# Antibody Fv variants against a SlyX family protein

The target is a SlyX family protein from Betaproteobacteria.

Target sequence: MSQEDRLAGLEIKISYLEDLVDTLNTMVAKQHDQIAMLTHEVRQLRQRQDESASPSFRSLRDELPPHY

Starting Fv, numbered sequentially along each chain: VH: EVKLLESGGGLVKPGGSLKLSCTASGIPVGYLTLSWVRQIPEKRLEWVASIAVNGDTSYPDSVAGRFTISRDNVRNILYLQMSSLRSEDTALYYCARLKRFQYWGQGTLVTVSS VL: DIVMTQAAFSNPVTLGTSASISCRSTKSVQQVNGVSQLYWYLQKPGQSPQLLIYQGSNRASGVPNRFSSSGSGTDFTLRISRVEAEDVGVYYCAQRYLNRYTFGGGTKLEIK

Here is the predicted structure of the unmutated complex.
């Protein structure tokens, strides 16, 4: 096997590994953005729940059983 | 030796469709992130599509919704499906790997003219 | 959207002297591990484009060391020392963000 053939084979393997690593990095970045977006949505939902459920929470606290 | 060869170019009327092929040898197309790049004769290069190793695709706004990059890992072919073609899509289309250890085909000409 | 701007023509140069080609972006080019994702390509007459410089300042295989690139952020320069007749062609910069590329308009190198 010539040195030129060995170098071409290594270039192909390096190209595959580089593109696989770049693909994985892209997936991680996209997942990070999705987590940030979901975190924001959960915070928005909690804020709406707190605003609409404030009377309910006060009502639930008022209904807590007294210690007997 | 890695080789890329484009085909499927031709004359198409505005509003028409065309599917370009890029036949690869020497490496599986699924191992690489590959791209289509077009060039209006004697003018600038424009990237128009990429497909990543995991199959995720990317497009610029100029072609999004009209062009679809895909591949057949068994036949070792990269495709560009073009639809709703316009005169500004007239160009020489290359398939390529744009990173280190680059690979480029010779291009296939698409002409969109009434 | 990021735009990459190049002058359409270089200042004409005498063979054996140096040339510089500028590339400017409207937004900072992405860095990965401190390395700008900027690429330079040369298209010689009648040929497919070929990679000269990848990831900021790294020369592609077979590219002579008389080619070099510098800059960061929004301002990048390709320098060609000792220009030869074979260097004639159009030079493109491109930025890479993930798998997306934006090419400059290209700069044609002219020799006096």
């Amino acid at each position: 096997m010539s040195q030129e053939d060995r170098l071409a084979g290594l270039e192909i393997k390096i190209s595959y590994l580089e593109d696989l690593v770049d693909t994985l990095n892209t997936m991680v970045a996209k997942q990070h953005d999705q987590i940030a977006m979901l975190t924001h949505e959960v915070r928005q939902l909690r804020q709406r729940q707190d605003e609409s459920a404030s009377p309910s929470f006060r009502s639930l606290r008022d209904e807590l059983p007294p210690h007997y | 030796e890695v080789k890329l060869l484009e085909s499927g170019g031709g004359l198409v009327k505005p509003g028409g469709s065309l599917k370009l092929s890029c036949t690869a040898s020497g490496i599986p197309v699924g191992y690489l992130t590959l791209s289509w790049v077009r060039q209006i004769p004697e003018k600038r290069l424009e990237w128009v599509a990429s497909i990543a190793v995991n199959g995720d695709t990317s497009y610029p706004d100029s072609v999004a919704g009209r062009f679809t990059i895909s591949r057949d890992n068994v036949r070792n072919i990269l495709y560009l499906q073009m639809s709703s073609l316009r005169s500004e899509d007239t160009a020489l289309y290359y398939c390529a790997r744009l990173k280190r250890f680059q690979y480029w085909g010779q291009g296939t000409l698409v002409t969109v003219s009434s | 959207d990021i735009v990459m701007t190049q002058a359409a023509f270089s200042n004409p140069v005498t063979l054996g002297t140096s040339a510089s080609i500028s590339c400017r972006s409207t937004k900072s080019v992405q860095q990965v591990n401190g390395v700008s994702q900027l690429y330079w390509y040369l298209q010689k007459p009648g040929q497919s484009p070929q990679l000269l410089i990848y990831q900021g300042s790294n020369r592609a295989s077979g590219v002579p060391n008389r080619f070099s690139s510098s800059g960061s952020g929004t301002d990048f320069t390709l320098r060609i020392s000792r220009v030869e007749a074979e260097d004639v062609g159009v030079y493109y910069c491109a930025q890479r963000y993930l798998n997306r590329y934006t090419f400059g308009g290209g700069t044609k190198l002219e020799i006096k």

All structures and binding effects here were computed, and none was measured in an experiment.

## 1. VH K99R

The VH K99R swap in CDR-H3 left predicted binding essentially unchanged. Arginine kept lysine's salt bridges to target Asp19 and Asp22 and lay closer against Asp22, while VH Arg97 lost its bridge to target Glu18. Either cation seemed to suit this acidic patch, and the starting design stayed the best design so far.

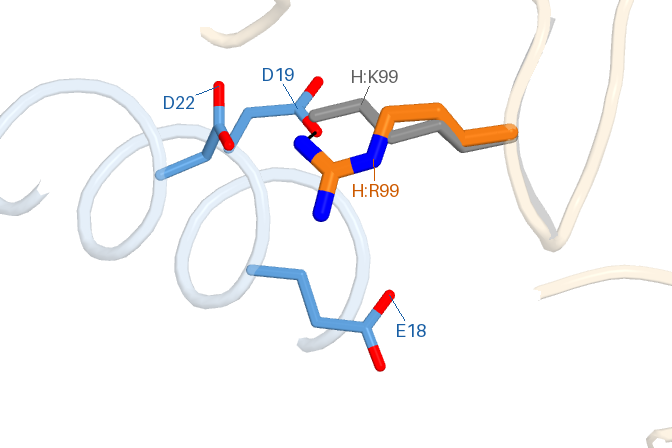
VH K99R beside target Glu18, Asp19 and Asp22, with the old side chain gray, the new one orange and target residues blue. Throughout, dashed lines are the polar contacts of just the one model drawn; the text follows the consensus of the predictions, so the two can differ.

## 2. VH R97K, F101R and Y103N

Combining VH R97K, F101R and Y103N in CDR-H3 caused a large predicted loss. VH Arg97 had hydrogen-bonded to target Ser15 and bridged Glu18 and Asp19. VH Phe101 had rested against target Glu11 and Ile14, with VH Tyr103 grazing the helix nearby. The variant could not be placed reliably, so its contacts were unknown and no single swap could be blamed.

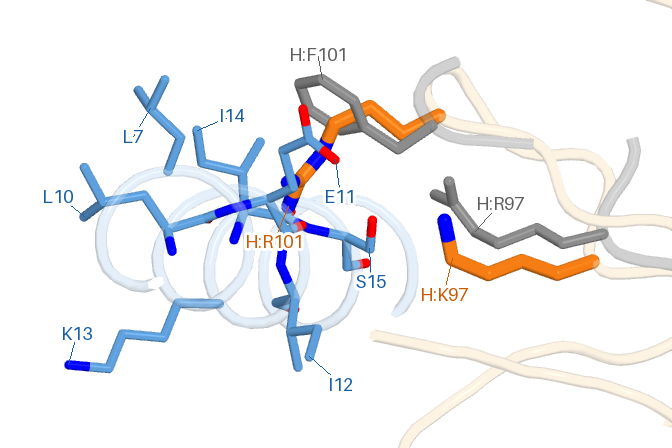
VH F101R and R97K, laid onto the earlier design's pose, near target Glu11, Ile12, Ile14 and Ser15.

## 3. VH V53Q

With VH V53Q in CDR-H2, the variant scored level with the start. Valine had contacted target Asp19, Leu20 and Thr23, its backbone hydrogen-bonding to Thr23. Glutamine instead lay against Tyr16 and Asp19 and hydrogen-bonded to the backbone of Tyr16 and Leu20. Other contacts shifted too, with gains and losses apparently cancelling, and valine stayed.

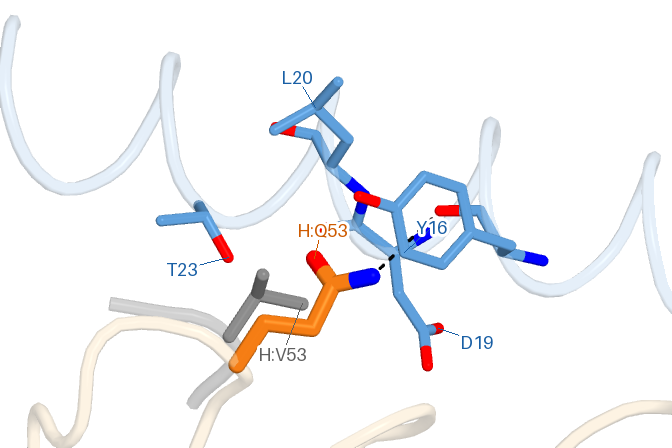
VH V53Q with target Tyr16, Asp19, Leu20 and Thr23.

## 4. VH Y31W

VH Y31W in CDR-H1 made no real difference to predicted binding. The larger ring kept the contact with target Tyr16 and also reached Ile12, but the extra coverage brought no advantage and was not kept.

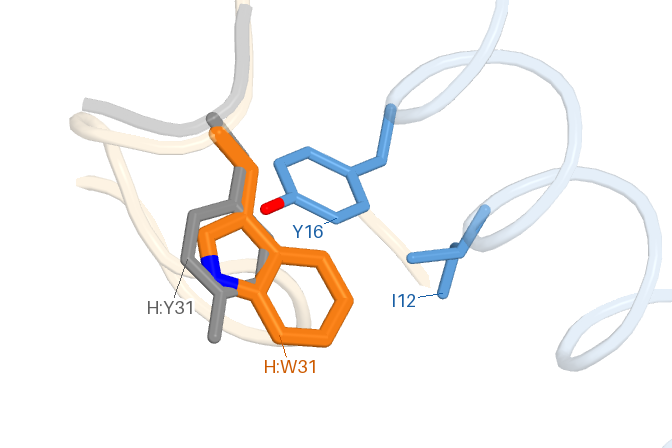
VH Y31W next to target Ile12 and Tyr16.

## 5. VH R97E

The VH R97E variant was predicted to bind more weakly than the start. It had no dependable modelled position, but the likely cause was charge: glutamate replaced the cation that had paired with target Glu18 and Asp19, and would be expected to repel both.

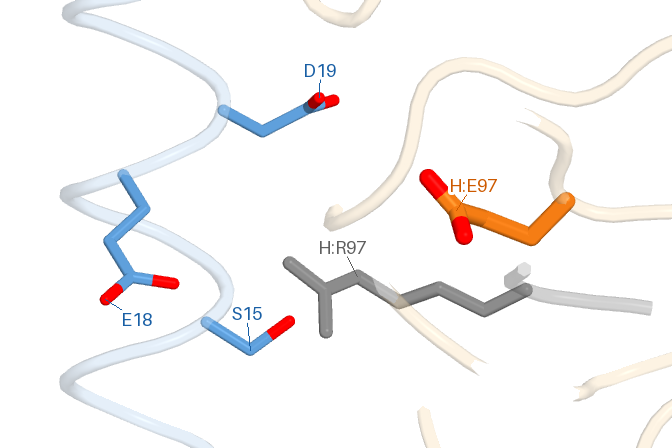
VH R97E with target Ser15, Glu18 and Asp19.

## 6. VH Y103M

Predicted binding was reduced by VH Y103M. Tyrosine had only brushed target Glu11, Ile12 and Ser15, and methionine made no lasting contact. VH Phe101 gained a contact with target Ile12, but VH Val2 lost its own, VH Thr33 lay less closely against target Asp19, and VH Val53 lost its hydrogen bond to target Thr23. The tyrosine may have helped seat the surrounding loops.

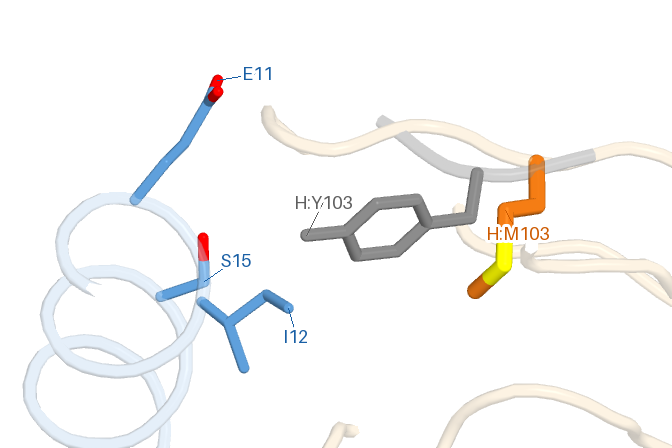
VH Y103M near target Glu11, Ile12 and Ser15.

## 7. VH Y31L

VH Y31L scored about the same as the start and was set aside. Leucine still lay against target Tyr16, now joined by VH Leu32. Since tyrosine, tryptophan and leucine all served, the position seemed to need a hydrophobic surface, aromatic or not.

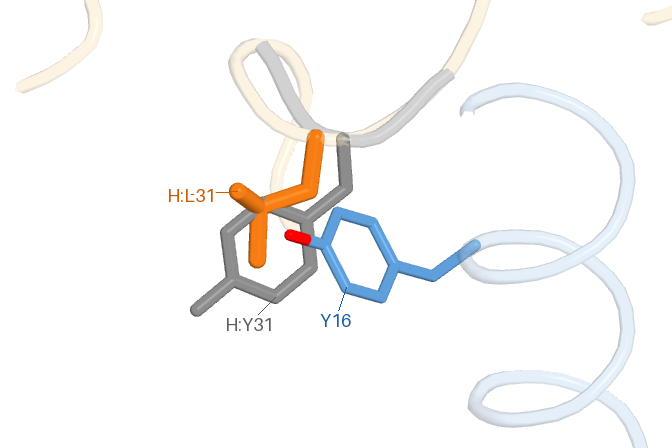
VH Y31L beside target Tyr16.

## 8. VH V53W and K99Y, VL R96K

The variant carrying VH V53W, VH K99Y and VL R96K was inferior by the score. It put a bulky ring where valine had fitted against target Asp19, Leu20 and Thr23, removed the VH charge paired with Asp19 and Asp22, and shortened the VL cation paired with Asp22. Crowding or lost charge pairing could have mattered, but the docking was too uncertain to tell.

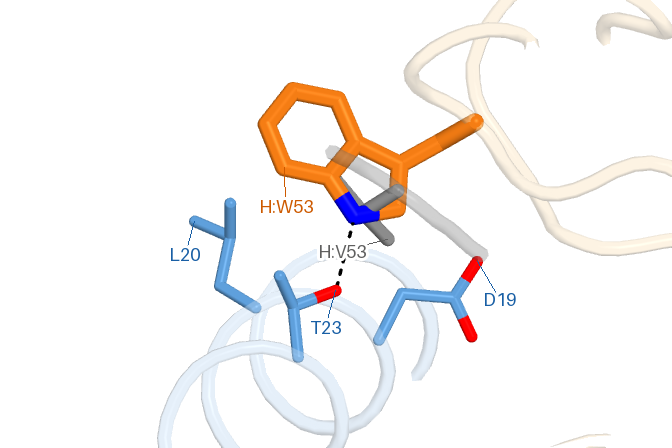
VH V53W with target Asp19, Leu20 and Thr23.

## 9. VL N99D

VL N99D in CDR-L3 gave a predicted gain and became the best design so far. Asparagine had only skimmed target Thr26. Aspartate sat near target Asp22, a normally unfavorable meeting of like charges, while VL Leu98 gained a contact with target Ala29. These contacts did not readily explain the gain.

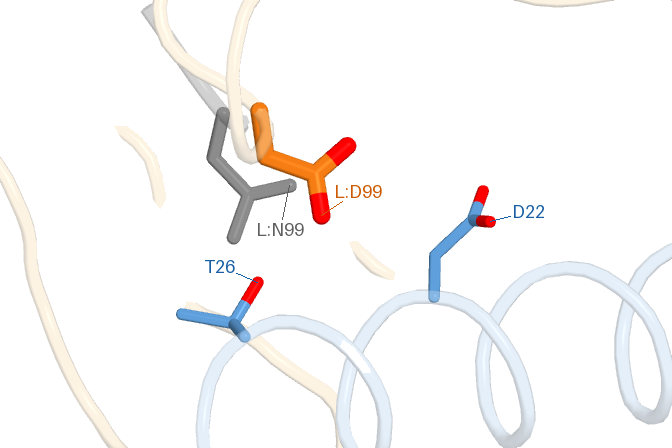
VL N99D near target Asp22 and Thr26.

## 10. VH P28D

Adding VH P28D in CDR-H1 improved predicted binding again, and the swap was carried forward. Proline had made no consistent contact, whereas the backbone of the new residue hydrogen-bonded to target Tyr16. Proline has no backbone NH and restricts loop shape, so removing it plausibly allowed that bond. VH Leu32 also met target Tyr16, VL Asp99 no longer sat close to target Asp22, and VL Leu98 lost target Ala29.

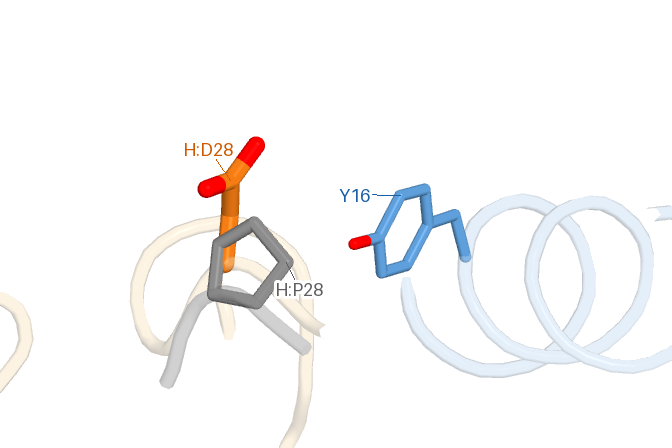
VH P28D beside target Tyr16.

## 11. VH T33I and R100N, VL R100L

Together, VH T33I, VH R100N and VL R100L were predicted to bind more tightly, and all three entered the best design so far. VH Ile33 kept the backbone hydrogen bond and side-chain contact with target Asp19 and extended to Asp22. VH Asn100 gave up a salt bridge to target Glu18, and VL position 100 had no stable target contact before or after.

Elsewhere, VH Ala52 gained target Thr23, while VH Asn54 lost target Met27 and VL Leu98 lost target Thr26. A closer fit around VH Ile33 may have helped, but no variant separated the three swaps.

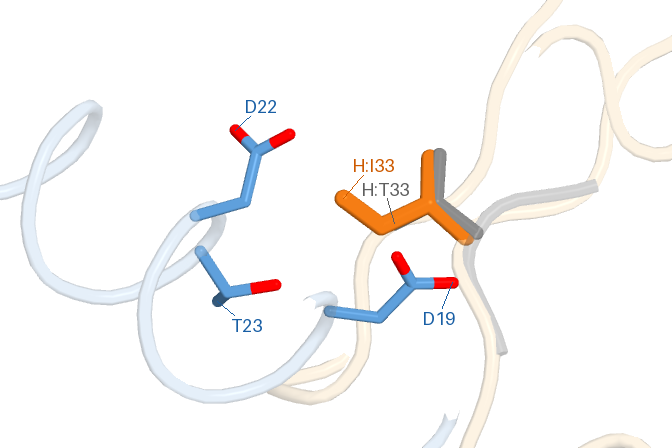
VH T33I with target Asp19, Asp22 and Thr23.

## 12. VL S61T

Against the best design so far, VL S61T in CDR-L2 was neutral by the score. Both small hydroxyl side chains only grazed target Glu11, so serine stayed.

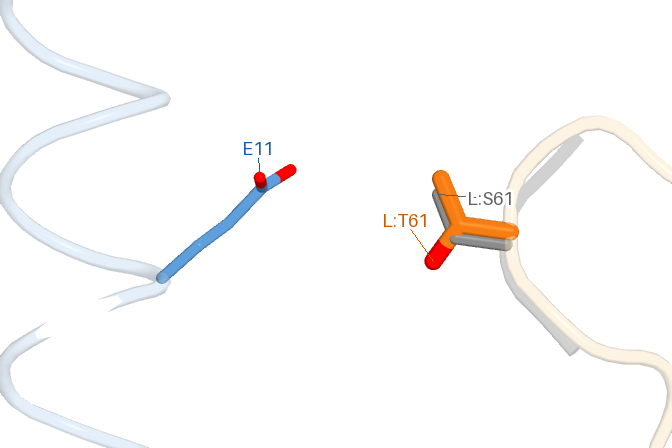
VL S61T near target Glu11.

## 13. VH D28S

Predicted binding held steady with VH D28S. Serine made the same backbone hydrogen bond to target Tyr16, suggesting that the earlier gain came from replacing proline and did not require a negative charge. Aspartate was retained.

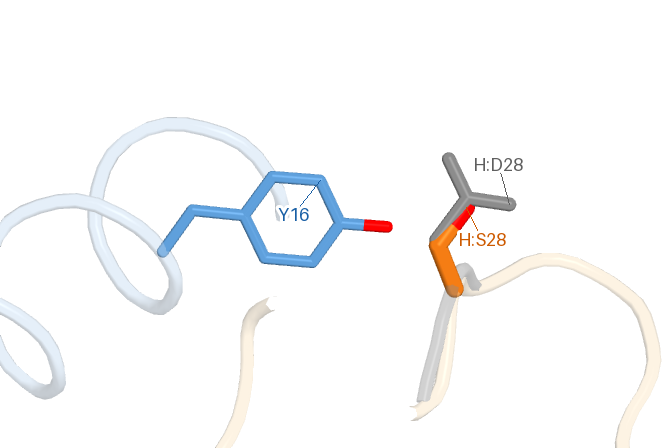
VH D28S beside target Tyr16.

## 14. VL S61K

VL S61K scored neither above nor below the best design so far. Lysine reached target Glu11 and formed a salt bridge that serine could not, but it was not kept. At the edge of an interface, such a pair may barely repay the cost of shedding water and ordering a flexible side chain.

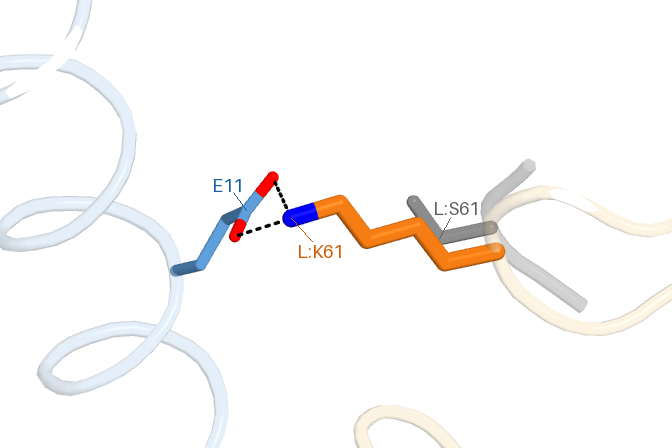
VL S61K with target Glu11.

## 15. VH I27F

VH I27F in CDR-H1 produced no clear predicted change. Isoleucine had contacted target Ile12, whereas phenylalanine lay against Tyr16, and VH Leu32 picked up target Asp19. This looked like an even trade of hydrophobic contacts, and isoleucine stayed.

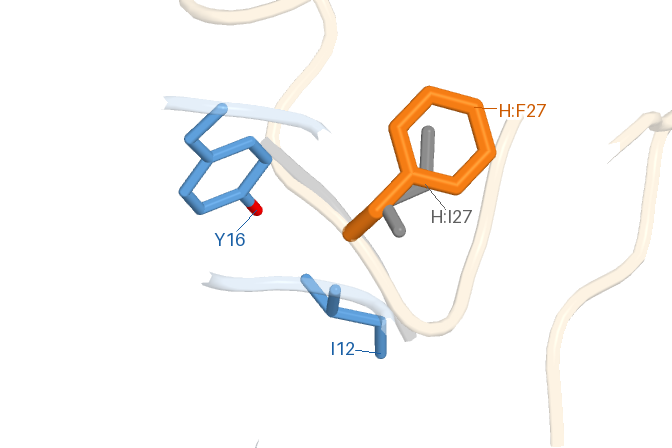
VH I27F with target Ile12 and Tyr16.

## 16. VH D28R and I33F, VL R96S

The combination of VH D28R, VH I33F and VL R96S scored far below the best design so far. VH Arg28 preserved the backbone bond to target Tyr16. VH Phe33 held target Asp19 but lost Asp22, and VL Ser96 could not replace arginine's salt bridge to Asp22. VH Ala52 lost target Thr23, and VH Val53 lost target Leu20 and its hydrogen bond to Thr23. The lost charge pair and a ring displacing CDR-H2 were both plausible causes, though neither was tested alone.

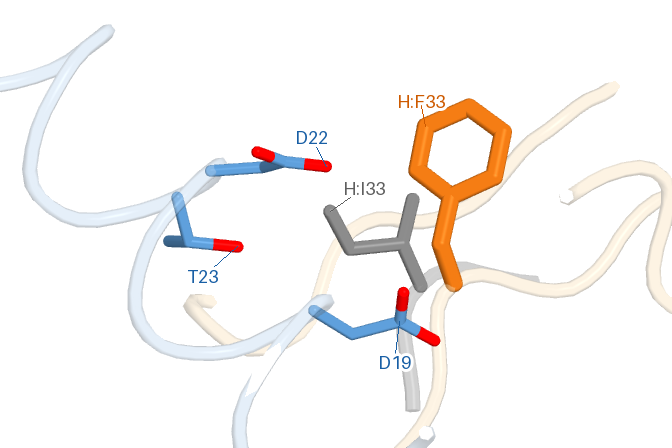
VH I33F with target Asp19, Asp22 and Thr23.

## What the predictions favor

The best design overall was variant 11, carrying VH P28D, T33I and R100N with VL N99D and R100L. It scored far above the start, with moderate confidence in its modelled interface.

Final sequence: VH: EVKLLESGGGLVKPGGSLKLSCTASGIDVGYLILSWVRQIPEKRLEWVASIAVNGDTSYPDSVAGRFTISRDNVRNILYLQMSSLRSEDTALYYCARLKNFQYWGQGTLVTVSS VL: DIVMTQAAFSNPVTLGTSASISCRSTKSVQQVNGVSQLYWYLQKPGQSPQLLIYQGSNRASGVPNRFSSSGSGTDFTLRISRVEAEDVGVYYCAQRYLDLYTFGGGTKLEIK

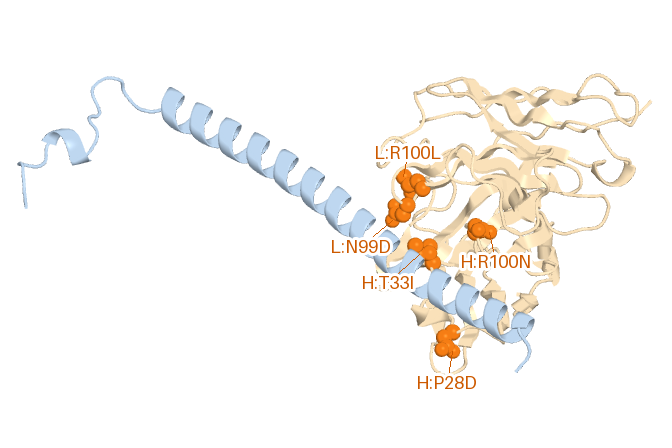
The whole final complex, with the target pale blue, the binder pale orange and side chains that differ from the start as orange spheres.

The predictions favored cations facing the acidic middle of the target helix: VH Arg97 at Glu18 and Asp19, lysine or arginine at VH 99 for Asp19 and Asp22, and VL Arg96 at Asp22. Farther along, VL Asp99 touched target Thr26 and paired with Lys30 in the final model, a possible reason for an acid there.

Around those charges, they favored hydrophobic side chains at VH 27 and 31 for target Ile12 and Tyr16, with some freedom of size. The best design also had VH Phe101 at target Glu11 and Ile14, VH Ile33 at Asp19 and Asp22, and VH Val53 at Leu20 and Thr23, where glutamine did about as well. VH 28 needed a backbone able to hydrogen-bond to target Tyr16, which aspartate and serine both supplied.

The changes to avoid were proline at VH 28, glutamate at VH 97 and methionine in place of VH Tyr103. Large rings at VH 33 or 53 and removal of the charge at VH 99 or VL 96 were suspect, though seen only in combinations. Extra contacts alone, as with VH Trp31 or VL Lys61, brought no predicted gain.